User: The target is iron-sulfur cluster assembly protein CyaY, from Pseudomonadota.

Target sequence: MDDDEFRRLSTAVLDAVEHQVETWFQDFDVDVEGARNGSMLTLTFVDGPVLINTQPPLHELWVAARGAGYHYRRSDGDRWRDTRTDEELSETLSRLCSELASTPLSVEIP

Starting minibinder: GLDGVVEIFINSAAYYDEDDPDVKSILIQVIVITDTDDEVVLEEYTDEIMDTLSGFDLSEFDTMTVNIEFLDLKLELLKSEVYYIDLVN

Advisor: All structures and binding effects here come from computational prediction, not laboratory measurement.

User: The first candidate is N11V+A13S+P21G+K74N. On the binder's first strand, Asn11 and Ala13 rest against target Trp62, and Asn11 hydrogen-bonds to target His71. In the loops, Pro21 has no stable contact and Lys74 grazes target Thr44. Should these mutations raise or lower binding?

Advisor: Lower it sharply, by prediction, so the starting design remains the template, the best so far. No reliable pose emerges, and no single mutation can be blamed.

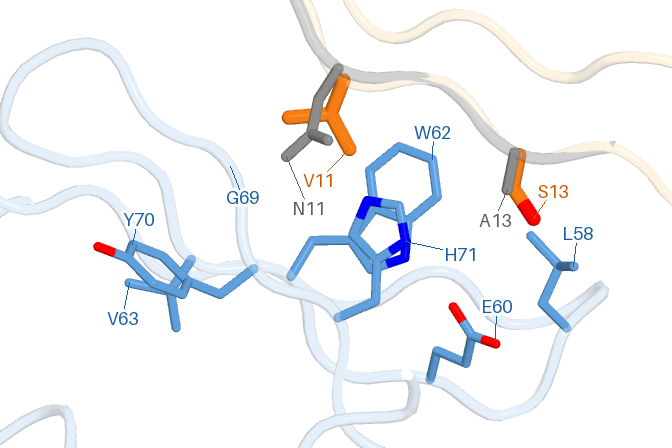
N11V+A13S overlaid on the template's pose near target Trp62 and His71, with old side chains gray, new ones orange and target residues blue. Only one of the repeated predictions is pictured each time, with dashes for its possible hydrogen bonds; a bond that most other predictions lack is treated as absent in the text.

User: Binder Phe9 lies against target Pro49, Leu51, Ala64 and Ala65, while Ser12 skims target Trp62, His71 and Arg84. Second-strand Leu27 meets target Gln55, Leu58 and Trp62, and third-strand Leu71 meets target Met40. Does F9W+S12L+L27S+L71V disrupt association?

Advisor: Yes, severely in the prediction, which finds no dependable pose. Reshaping three hydrophobic contacts together probably spoils the fit.

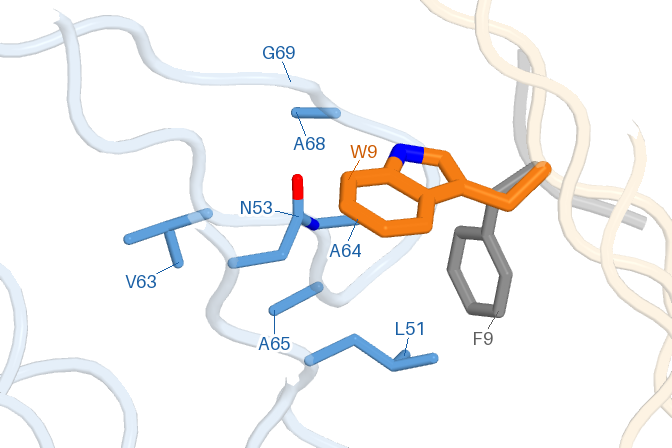
F9W overlaid on the template's pose near target Leu51, Ala64 and Ala65.

User: Leu77, in a binder loop, touches target Asn37. My colleague thinks L77E binds more poorly. Is that true?

Advisor: No, predicted binding is comparable, and the template stays. Glutamate also touches Asn37, suggesting that this contact needs no hydrophobic side chain.

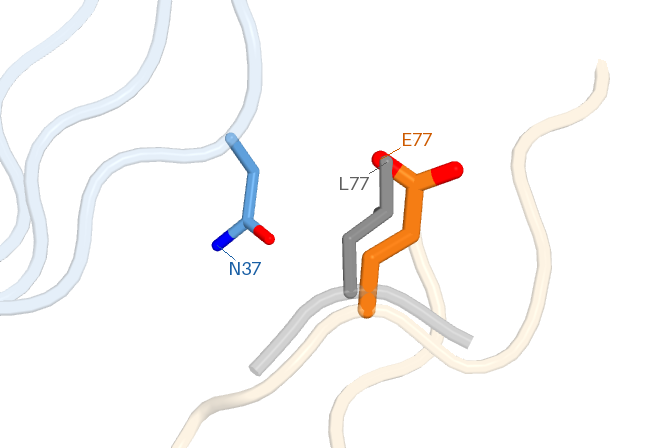
L77E beside target Asn37.

User: Which way does binding move with E7P+F9I+S12G+L75V? Binder Glu7 brushes target Pro49, and Phe9 and Ser12 sit as before. Loop residue Leu75 contacts target Thr42, Thr44 and Pro49, its backbone hydrogen-bonding to Thr42.

Advisor: Downward: predicted binding deteriorates, and the pose is uncertain. Proline and glycine may weaken the first strand, and the smaller hydrophobic residues may lose contact, but these effects cannot be separated.

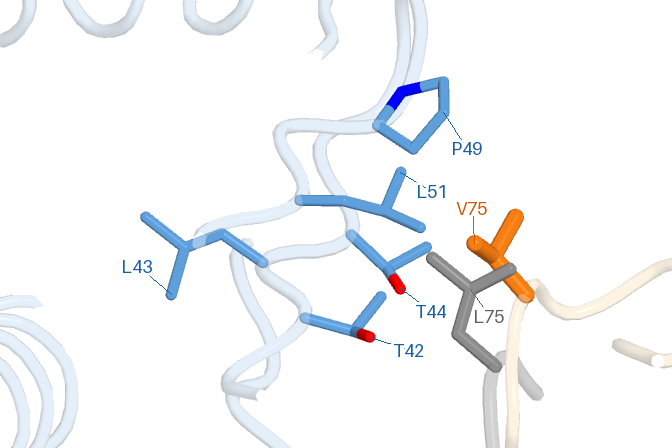
L75V near target Thr42, Thr44 and Pro49.

User: Binder Val88 sits in a loop without lasting target contact. Would V88N raise or lower binding?

Advisor: Neither; binding is expected to stay level, and the template keeps valine. Asparagine likewise finds no partner on the target.

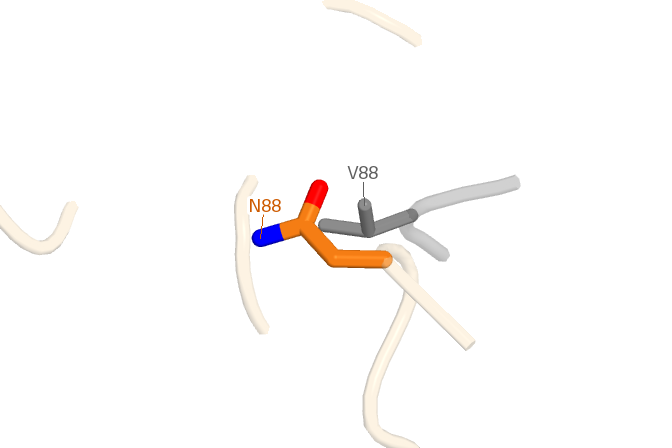
V88N, with no target residue near enough to draw.

User: Does A13N, at the binder alanine resting on target Trp62, disrupt association?

Advisor: Yes, predicted association is badly disrupted, with no trustworthy pose. There is probably too little room beside the tryptophan for a larger, polar side chain, which might also apply to the earlier A13S.

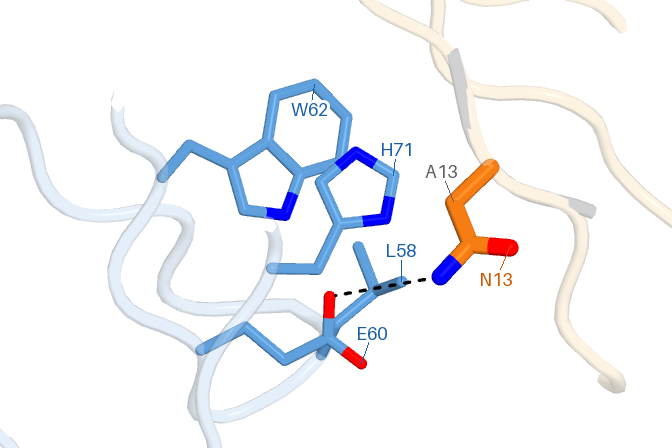
A13N near target Leu58 and Trp62.

User: Binder loop residue Glu76 lightly touches target Ala35 and Asn37. Does E76L weaken binding, as my colleague suspects?

Advisor: No, modelled binding is similar, so the template stands. Leucine only grazes Ala35, apparently burying too little surface to matter.

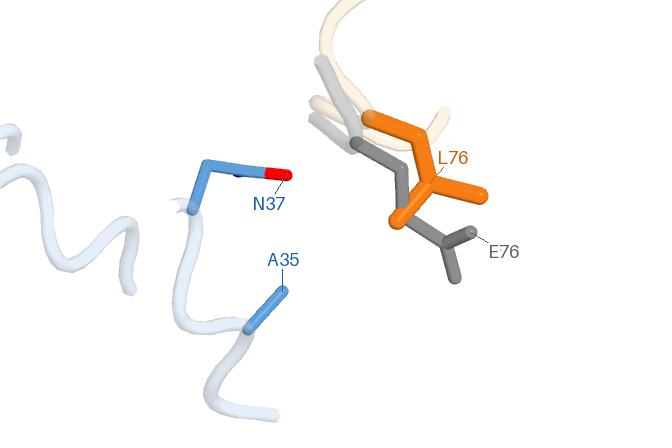
E76L beside target Ala35 and Asn37.

User: Binder Leu71 leans on target Met40. In which direction, if any, does L71Y shift binding?

Advisor: Steeply downward in the prediction. Without a reliable pose the cause is a guess, but tyrosine's rigid ring and hydroxyl may not fit where leucine does.

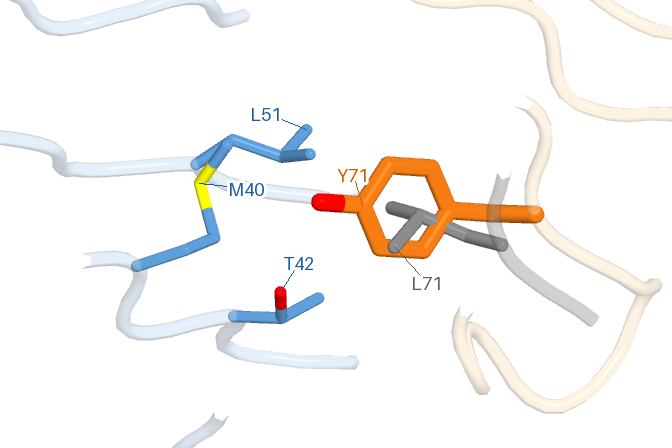
L71Y near target Met40, Thr42 and Leu51.

User: N11L replaces the binder asparagine that touches target Trp62 and hydrogen-bonds to target His71. Would you expect higher or lower binding?

Advisor: Higher, by prediction, and this becomes the template. Leucine gives up the hydrogen bond but nestles against target Trp62, Gly69 and His71, whose rings probably favor a nonpolar neighbor. Binder Gln29 also moves its hydrogen bond from target Asn53 to Gln55, while binder Glu69 gains one to Asn53. The earlier valine differs in shape and comes with three other mutations, so it says little about this position.

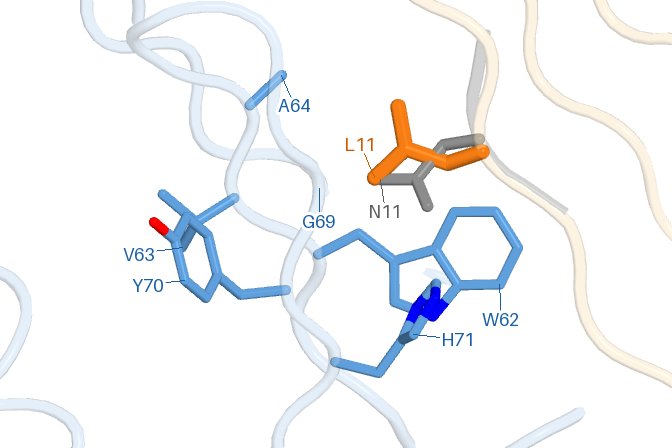
N11L beside target Trp62, Gly69 and His71.

User: Ser25, on the binder's second strand, has no persistent target contact. Does S25R disrupt association?

Advisor: No, it is predicted to promote association, and it joins the template. Arginine has no persistent contact either, so the contacts do not explain the gain.

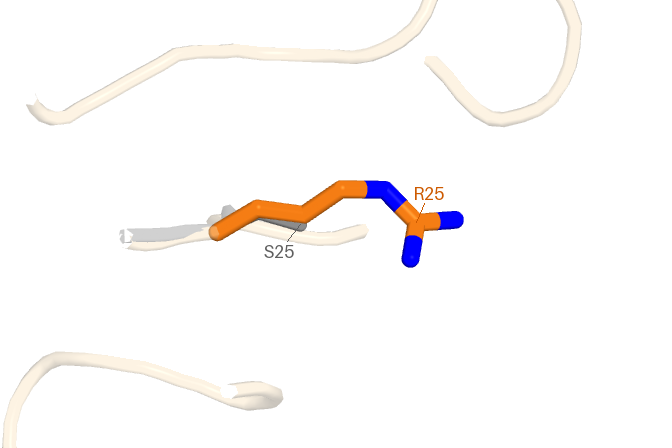
S25R, with no target residue within drawing range.

User: Binder Ala13 and Leu27 both touch target Trp62, Leu27 also meeting target Gln55 and Leu58. Binder Leu71 now only skims target Met40, Thr42 and Leu51, and binder Glu76 brushes target Ala35 and Asn37. My colleague expects A13F+L27F+L71M+E76R to bind more poorly. Do you agree?

Advisor: Yes, predicted binding is far poorer, with no credible pose. Two new rings may crowd Trp62, consistent with limited room at position 13, though neither is tested alone.

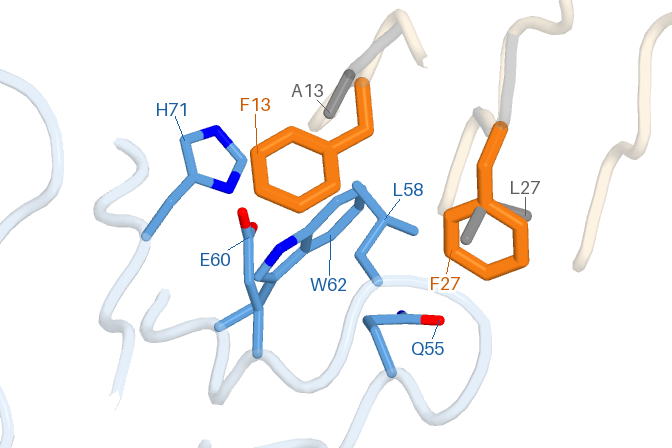
A13F+L27F overlaid on the template's pose near target Gln55, Leu58 and Trp62.

User: A13G removes the binder methyl group touching target Trp62. Which way does binding go?

Advisor: Upward: computed binding improves, and the template takes Gly13. It only brushes target Leu58 and Trp62, while binder Gln29 regains its hydrogen bond to target Asn53. Dropping the side chain may let the surfaces settle together, which fits the poor showing of every candidate with a larger residue here.

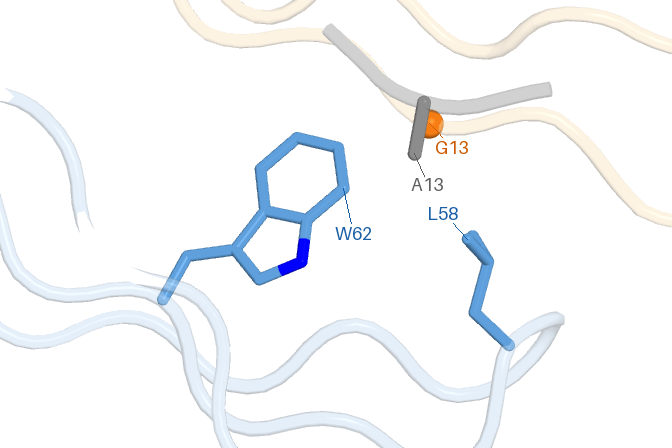
A13G beside target Leu58 and Trp62.

User: Asn67, on the binder's third strand, makes no regular target contact. Would N67I strengthen or weaken binding?

Advisor: Neither, according to the prediction, so it is not kept. Isoleucine just reaches target Gln55, probably too lightly to help.

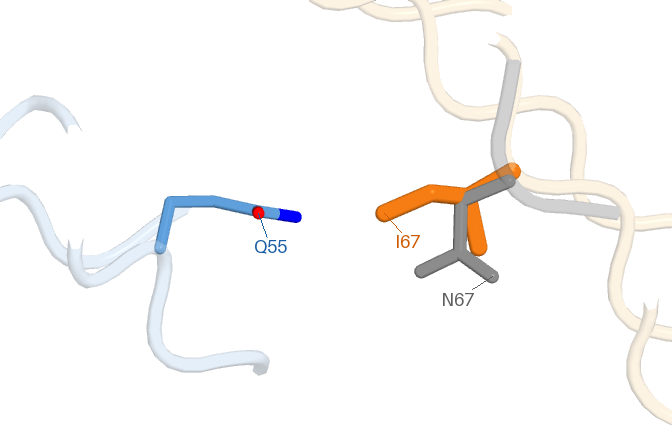
N67I near target Gln55.

User: Met64, on the same strand, also lacks a stable target contact. Does M64E disturb association?

Advisor: No, predicted association is unaffected, and the template stays. Glutamate does not engage the target, and binder Gln29 loses its hydrogen bond to target Asn53, suggesting that bond is dispensable.

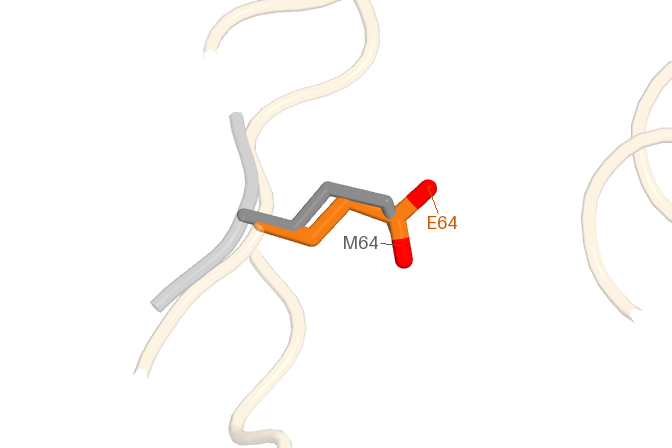
M64E, with no target residue close enough to show.

User: Binder Glu7 grazes target Pro49 and Gly67. In the binder's loop, Lys74 brushes target Thr44, Glu76 brushes target Asn37, and Leu75 contacts target Thr42, Thr44 and Pro49, with a backbone hydrogen bond to Thr42. Does E7Y+K74R+L75G+E76R bind more poorly, as my colleague believes?

Advisor: No, it is predicted to bind more strongly and becomes the template. Tyr7 lies against target Gly48 and Pro49, Arg74 forms a salt bridge with target Glu33, and Arg76 skims target Ala35 and Asn37. The backbones of binder Gly75 and Leu77 now hydrogen-bond to Asn37. Binder Ile33 gains contact with target Pro49, while binder Phe9 loses target Gly67. Glycine may let the loop rearrange while tyrosine covers the proline, but the credit belongs to the group.

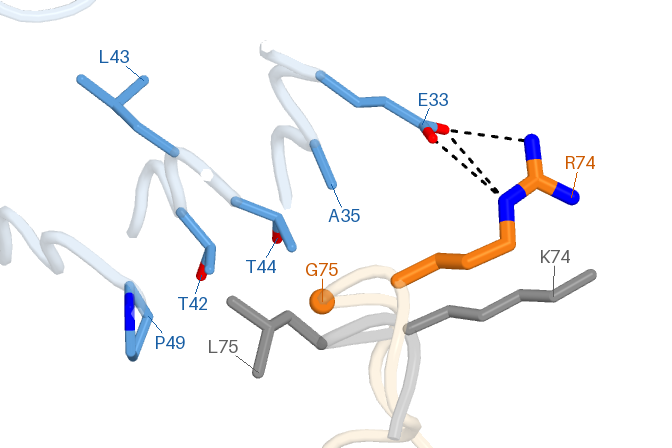
L75G+K74R near target Glu33, Thr42 and Thr44.

User: Binder Leu77 now touches target Asn37 and hydrogen-bonds to it through the backbone. What direction does binding take with L77E on this template?

Advisor: No change is predicted, so leucine stays. Glutamate preserves both interactions, plausibly because a backbone bond depends little on the side chain. Elsewhere, binder Ile31 gains contact with target Met40, and binder Gln29 loses contact with target Asn53.

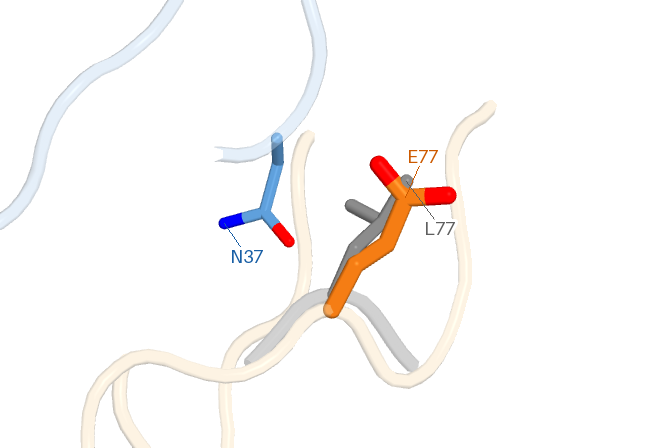
L77E next to target Asn37.

User: Which design is best overall?

Advisor: The one carrying E7Y+N11L+A13G+S25R+K74R+L75G+E76R, which has a confidently modelled interface and is predicted to bind far better than the start.

Final sequence: GLDGVVYIFILSGAYYDEDDPDVKRILIQVIVITDTDDEVVLEEYTDEIMDTLSGFDLSEFDTMTVNIEFLDLRGRLLKSEVYYIDLVN

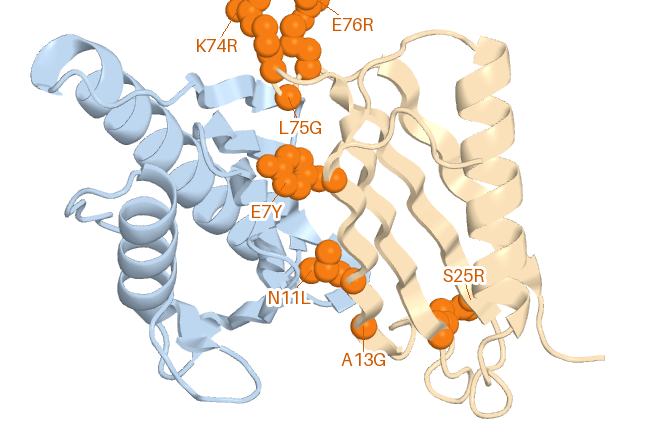
The whole final complex, with the target pale blue, the binder pale orange and side chains that differ from the start as orange spheres.

User: What does this target want from a binder?

Advisor: The predictions favor hydrophobic side chains across the target's sheet. Binder Phe9 covers target Pro49, Leu51, Ala64 and Ala65, supported by binder Tyr7, Ile31 and Ile33. Binder Leu11 and Leu27 meet target Trp62, with glycine preferred at position 13. Binder Tyr15 covers target Pro57 and Leu58, and binder Leu71 meets target Met40.

Polar contacts complete the favored interface: binder Gln29 bonds to target Gln55, binder Arg74 pairs with target Glu33, and the binder backbone at 75 and 77 bonds to target Asn37.

The predictions argue against enlarging binder position 13, placing tyrosine at 71 and, less certainly, replacing Phe9 or Leu27, which change only alongside other residues. The single mutations at 64, 67, 76, 77 and 88 make little difference, while Arg25 is favored for reasons the contacts do not reveal.